Student: The target is a GyrI-like small molecule binding domain-containing protein from Lacticaseibacillus manihotivorans.

Target sequence: MANSWRQTDKQYYFPKGVAQLTLPKTNYIALTGIGDPNQLAFSRDIEALYPLAYTLRALLKNAADPYVYSVYPLEGVWTTTDGSRGANLNKAALVYRLMIKQPDQVTPELFKQAQAIAIEKKGLSKLSKITFEQLPEAEIVQAIHIGSFDTESDTFAKMDAYIADHRLKRVPIVEAYWHREVYLSDFRRVAEAKRKTLLRYRVEK

Starting minibinder: QRRLTLFELTRIMAAAMAEGVADDNDDAPERFFDSFRELYEQGRNFRLSQEMTNADGERVEVVIENIS

The two are predicted to dock like this:
Amino acid sequence: MANSWRQTDKQYYFPKGVAQLTLPKTNYIALTGIGDPNQLAFSRDIEALYPLAYTLRALLKNAADPYVYSVYPLEGVWTTTDGSRGANLNKAALVYRLMIKQPDQVTPELFKQAQAIAIEKKGLSKLSKITFEQLPEAEIVQAIHIGSFDTESDTFAKMDAYIADHRLKRVPIVEAYWHREVYLSDFRRVAEAKRKTLLRYRVEK
Amino acid sequence: QRRLTLFELTRIMAAAMAEGVADDNDDAPERFFDSFRELYEQGRNFRLSQEMTNADGERVEVVIENIS
């Protein structure tokens, strides 16, 4: 039986309504990019993470003490180079860090090994730019947005109301990144009504 | 329903990859992304379907559509 993040980590991914919780210190593979995500470069940046993610999975599956797991969902943290936001957002100024969570069994040494293997097999220059990063323990407010990406503002409004009602303040997630999304999906079909995006704000009292 | 943007479709594809679908063939993610981008650039309606093996050894069908 593979270890599925949907079962082992369900408390972190499937809130009912708007919820506050503590995320533990967690390791990620990460790739930073710049520009409008409606350009092909964004899709190539996302794609680059998967050879490495699957190489890590294969190394752990084939280890002397095997650990078999499902690759974690893609996350993105976002900021801009020019401070633009909302209706005035300049998409060309977007800066993103794409991240895939790694299980605790992935060490910096295993990451370096997997990266070298993936580079040798694939020859993709972007693989060398992927980093192994740790995000610290953090308080968050999160909610699942169901449906069209066009209606995410409705879910953000509910999260903002929760934050105000609980006298919390929103703080940067990491460095200057202030917006975080986790892309959830049903693998059988990509129907709009079933699409789930987990939205996360980092908070403090 | 409106046609999804490349950003929306790419995020949906990434979510599909979260099941470990490349377990038996380490080129499958790249081929899936290549096929998707090629069909998207043609500007026509498309349905891309690929049968893959998940981490549990089950055969699953991953489907991406952009139909207006």

Tutor: All structures and outcomes here are computed predictions rather than laboratory measurements.

Student: What does the first step, A18K with E41A, do?

Tutor: Predicted binding is weaker, so the starting design remains the template, the best so far on which each step builds. The binder's A18 in helix 1 rests on target P73, and E41 in helix 2 on target L40. Afterwards there is no reliable pose. Lysine may crowd the proline, but neither change is tested alone.

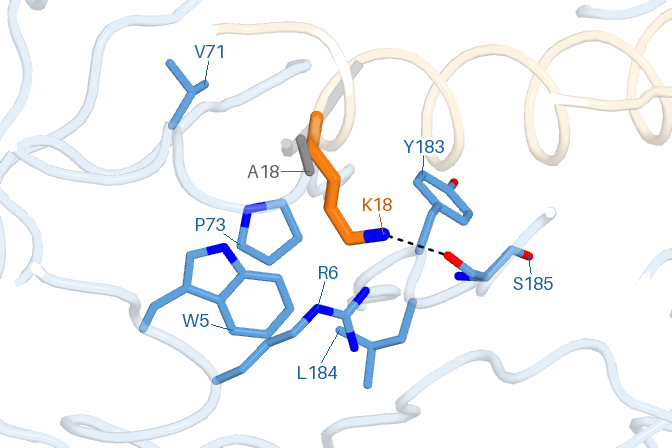
A18K near target W5, P73 and Y183, with the old side chain gray, the new orange and target residues blue. Only one of the repeated predictions is pictured each time, with dashes for its possible hydrogen bonds; the description keeps to bonds found in a majority of the models.

Student: What about A15L and V63M?

Tutor: They are predicted to be harmless, without a gain, and are not kept. Leucine touches target L184 and S185 just as alanine does, suggesting some spare room. In strand 2, V63 grazes target R188 and V190, while methionine meets target A191.

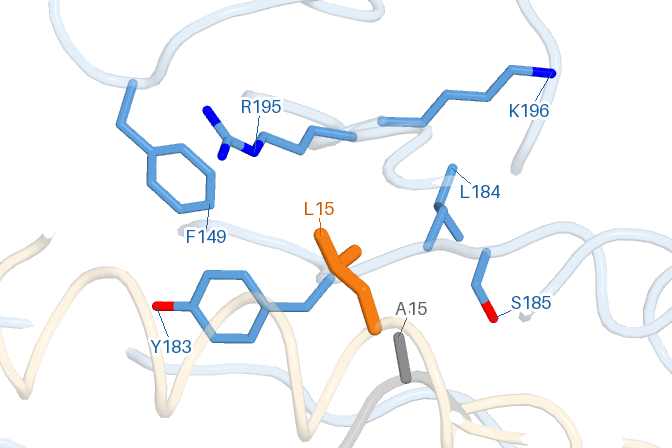
A15L beside target Y183, L184 and S185.

Student: And R11Y, A15W, A16N and A18M?

Tutor: This step scores below the template and cannot be placed with confidence. Tyrosine cannot preserve R11's salt bridge to target E181, and three alanines facing target L184, F187 and P73 all grow. Lost charge pairing or crowding could be responsible.

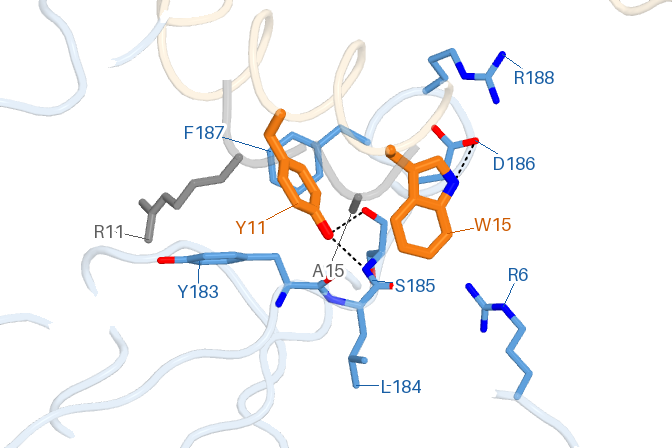
R11Y and A15W near target Y183, L184 and S185.

Student: How do R11K, A15E, E19R and P29E fare?

Tutor: The modelled interaction gets weaker, leaving the pose uncertain. E19 pairs with target R6, so arginine there may turn attraction into repulsion. The glutamates also put charge where A15 meets target L184 and P29 meets target Y54.

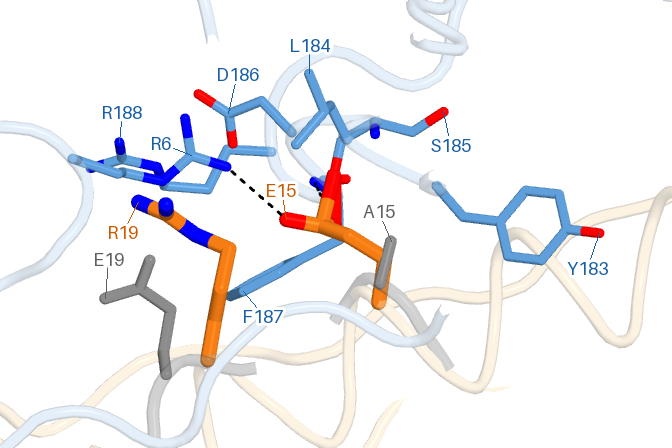
A15E and E19R near target R6, L184 and F187.

Student: What does A16M do alone?

Tutor: Predicted binding is about the same, and the template stays. Alanine sits against target F187, whereas methionine only brushes it and S185. Elsewhere, I12 gains contact with target F149 and A14 loses a backbone hydrogen bond to target Y50.

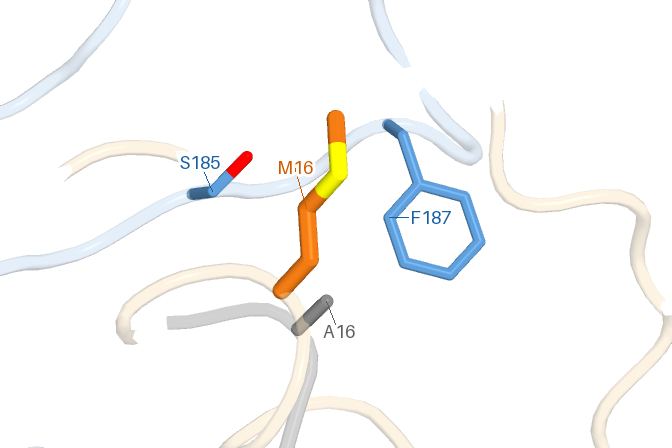
A16M beside target S185 and F187.

Student: What about E30M with E41L?

Tutor: Predicted binding is stronger, and both helix 2 changes enter the template. Position 30 trades a salt bridge with target K122 for packing against target E47 and P51, while position 41 stays on target L40. Nonpolar side chains may suit these surfaces better, though the credit cannot be divided.

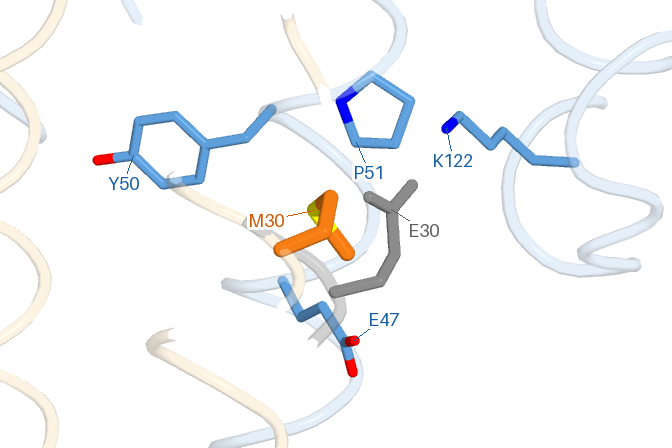
E30M among target E47, Y50, P51 and K122.

Student: And F7L with A14L?

Tutor: The pair scores far below the template, with no dependable pose. In helix 1, F7 lies against target P37, N38, F42 and W78, and A14 against target L74. One side chain shrinks and the other grows, so either could spoil the fit.

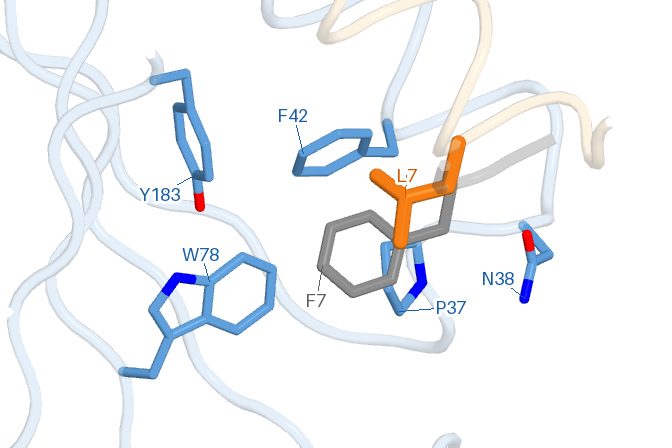
F7L near target P37, N38, F42 and W78.

Student: What happens with F7S?

Tutor: It is predicted to be helpful and joins the template. Serine keeps the packing with target P37, N38 and F42, but loses W78 and the backbone hydrogen bond to N38. The binder's T10 gains a hydrogen bond to target S43, so perhaps the smaller residue lets the helix settle differently.

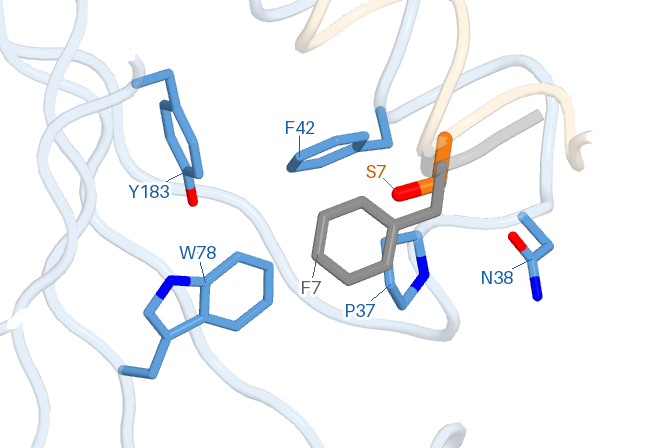
F7S near target P37, N38, F42 and W78.

Student: How about I12E and F33A?

Tutor: Predicted binding is much weaker, and the binder has no clear placement. I12 leans on target R195, while F33 in helix 2 covers target I46, E47 and Y50. Alanine cannot fill the ring's space, a plausible cost, though I12E may contribute.

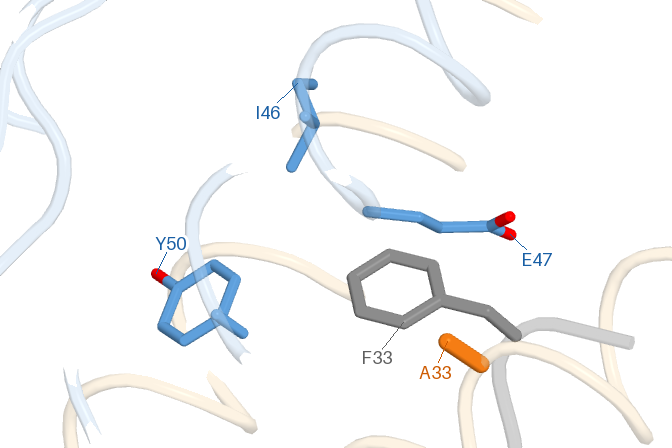
F33A facing target I46, E47 and Y50.

Student: And I12L, A18F, F33L and R37K?

Tutor: The modelled interaction gets much weaker, with no trustworthy structure to explain it. Phenylalanine may be too large where A18 meets target W5 and P73. The other changes look conservative, but reshape the side chains touching target R195, Y50 and S43.

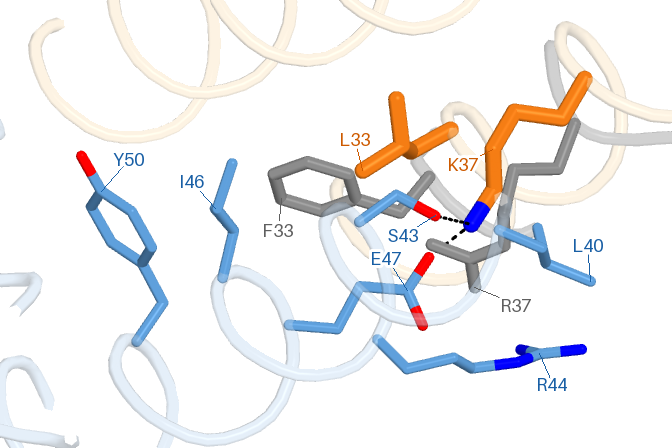
R37K and F33L near target S43, I46, E47 and Y50.

Student: What do S7T, E8M, L41R and E61I do?

Tutor: Together they are predicted to be very harmful, and the pose is unresolved. In the template, S7 touches target P37, E8 target F149 and L41 target L40, while E61 skims target V190. Branching at position 7 or charge at 41 might interfere, but neither is isolated.

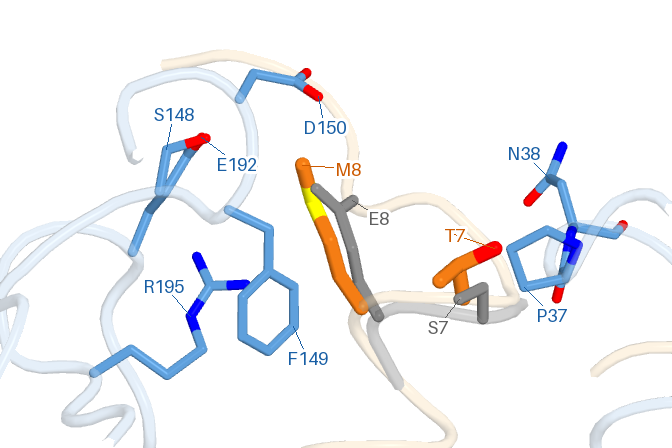
S7T and E8M near target P37, N38, F149 and D150.

Student: What about R11V with R37K?

Tutor: This step scores below the template. Valine retains contact with target F42, F149 and Y183 but loses the salt bridge to E181. Lysine still pairs with target E47 but loses the hydrogen bond to S43. Those losses seem to outweigh a new salt bridge from E8 to target R195.

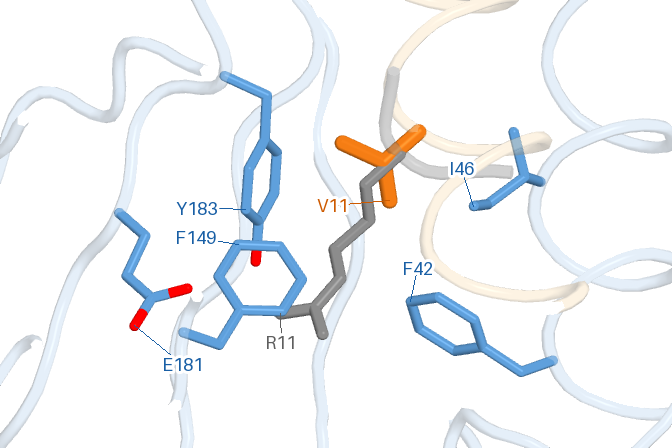
R11V among target F42, F149, E181 and Y183.

Student: And A15G with F33A?

Tutor: Predicted binding is far weaker, without a convincing pose. Glycine removes the methyl group facing target Y183, L184 and S185, and tends to loosen helices. F33A again takes the ring away from target I46 and Y50, adding to the suspicion that it matters.

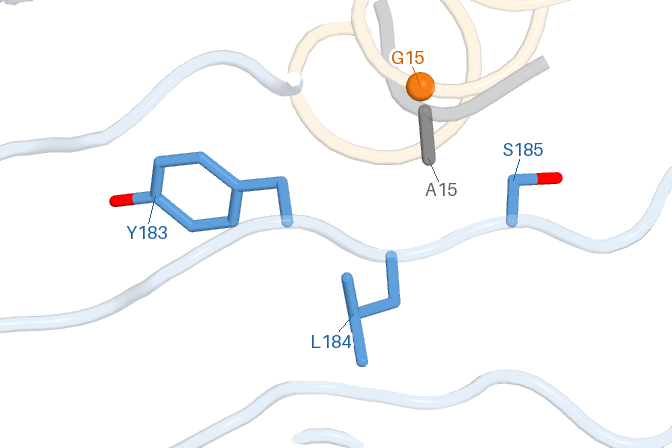
A15G beside target Y183, L184 and S185.

Student: What does A14L do by itself?

Tutor: It scores far below the template, and no reliable complex emerges. Alanine's place against target L74 probably has no room for leucine. This change could therefore account for the earlier result with F7L.

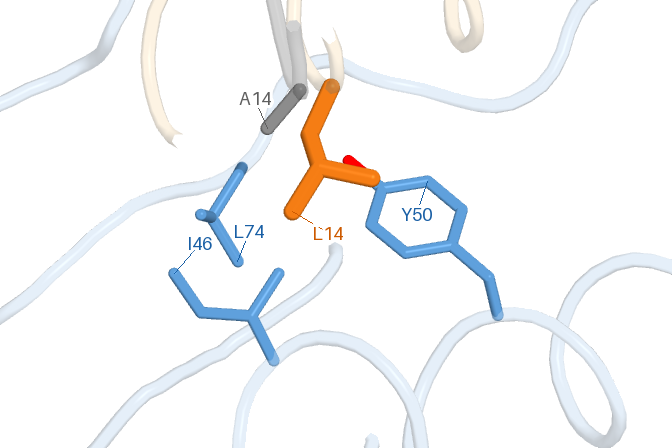
A14L among target I46, Y50 and L74.

Student: How do G20V and A22S fare?

Tutor: The modelled interaction gets much stronger, and both loop changes enter the template. G20 has no lasting contact, while valine grazes target Y54. Serine keeps the backbone hydrogen bond to target R57 and adds packing on Y54, as the binder's V21 moves from that tyrosine to target R57 and S70. The loop may seat better, though these modest contacts hardly explain so large a gain.

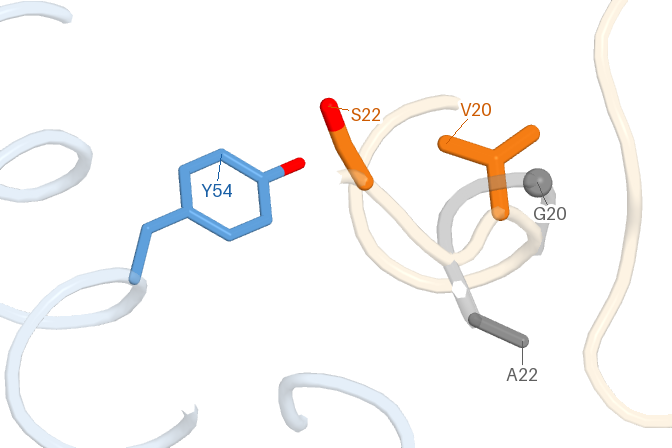
A22S and G20V near target Y54, with the old binder laid onto the new pose.

Student: What about T10M?

Tutor: Predicted binding is much weaker. Methionine in helix 1 still touches target S43 and I46 and reaches E47, but threonine's hydrogen bond to S43 disappears. The binder's S22 and D24 also leave target Y54. A small hydroxyl side chain appears to fit better here.

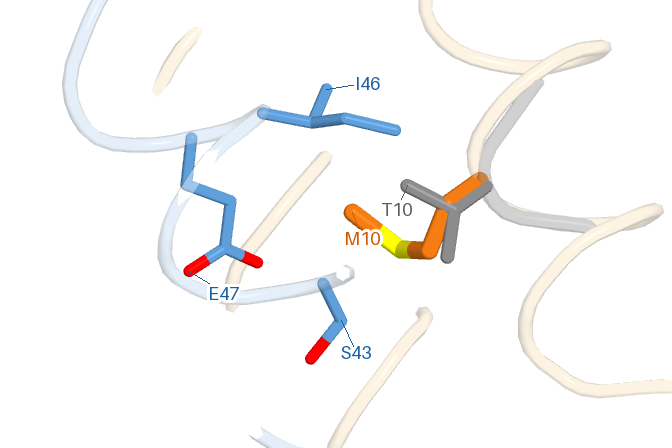
T10M beside target S43, I46 and E47.

Student: And V21G, S22M, D26F and P29S?

Tutor: This step scores above the template and replaces it. Glycine trades valine's packing for a backbone hydrogen bond with target V71, and methionine takes over target R57 and S70. Where D26 has no stable partner, phenylalanine lies against target Y50, P51 and Y54. Position 29 loses its faint touch on that last tyrosine, while D23 gains salt bridges to target R57 and K61. Any of the gains could contribute.

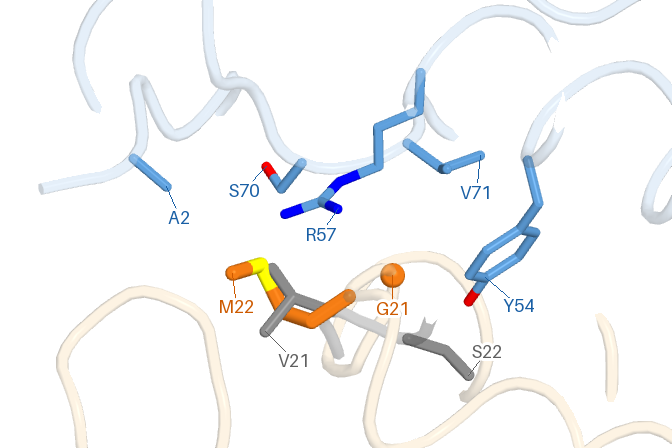
S22M and V21G near target Y54, R57, S70 and V71.

Student: What do L6Y and A15N do?

Tutor: They are predicted to be very harmful, leaving no credible pose. L6 rests on target L40 and S43, and A15 on target Y183, L184 and S185. Tyrosine may be too bulky, or asparagine may bury an unpaired polar group. Size alone seems unlikely to be the issue at position 15, given A15L.

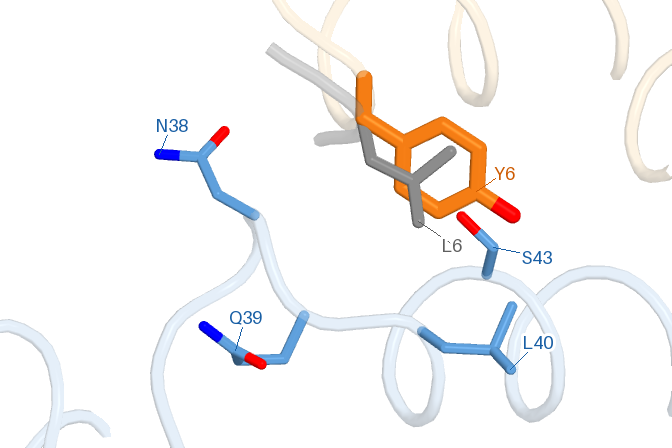
L6Y near target N38, Q39, L40 and S43.

Student: Which design is best overall?

Tutor: The one carrying F7S, G20V, V21G, A22M, D26F, P29S, E30M and E41L. Its predicted binding is much stronger than the starting design's, and its interface is modelled with confidence.

Final sequence: QRRLTLSELTRIMAAAMAEVGMDDNFDASMRFFDSFRELYLQGRNFRLSQEMTNADGERVEVVIENIS

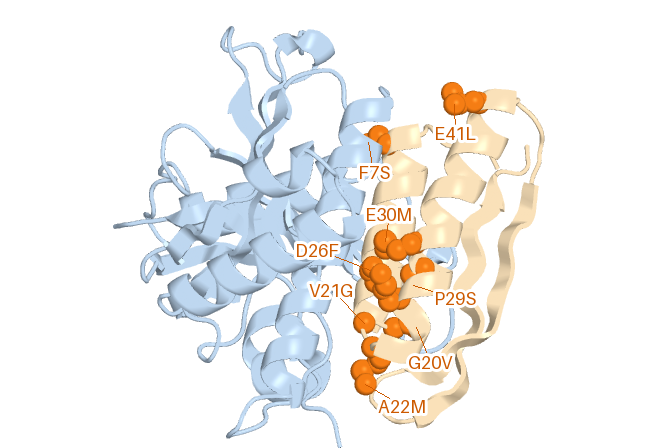
The final complex, with the target pale blue, the binder pale orange and side chains that differ from the start as orange spheres.

Student: So what does this target want from a binder?

Tutor: In helix 1, the predictions favor serine over phenylalanine at 7, threonine at 10 bonding to target S43, and a small alanine at 14 against target L74. Single changes support all three.

Combined changes suggest keeping R11 paired with target E181, E19 with target R6 and R37 with target S43 and E47, plus a small residue at 18. They also favor aromatic or nonpolar side chains at 26, 30 and 33 around target Y50, and a loop at 20 to 22 that settles against target Y54, R57 and V71.

The predictions argue most clearly against bulk at 14 and methionine at 10. Less certainly, they discourage enlarging A18, making position 15 polar, shrinking F33 or removing the charge at 11.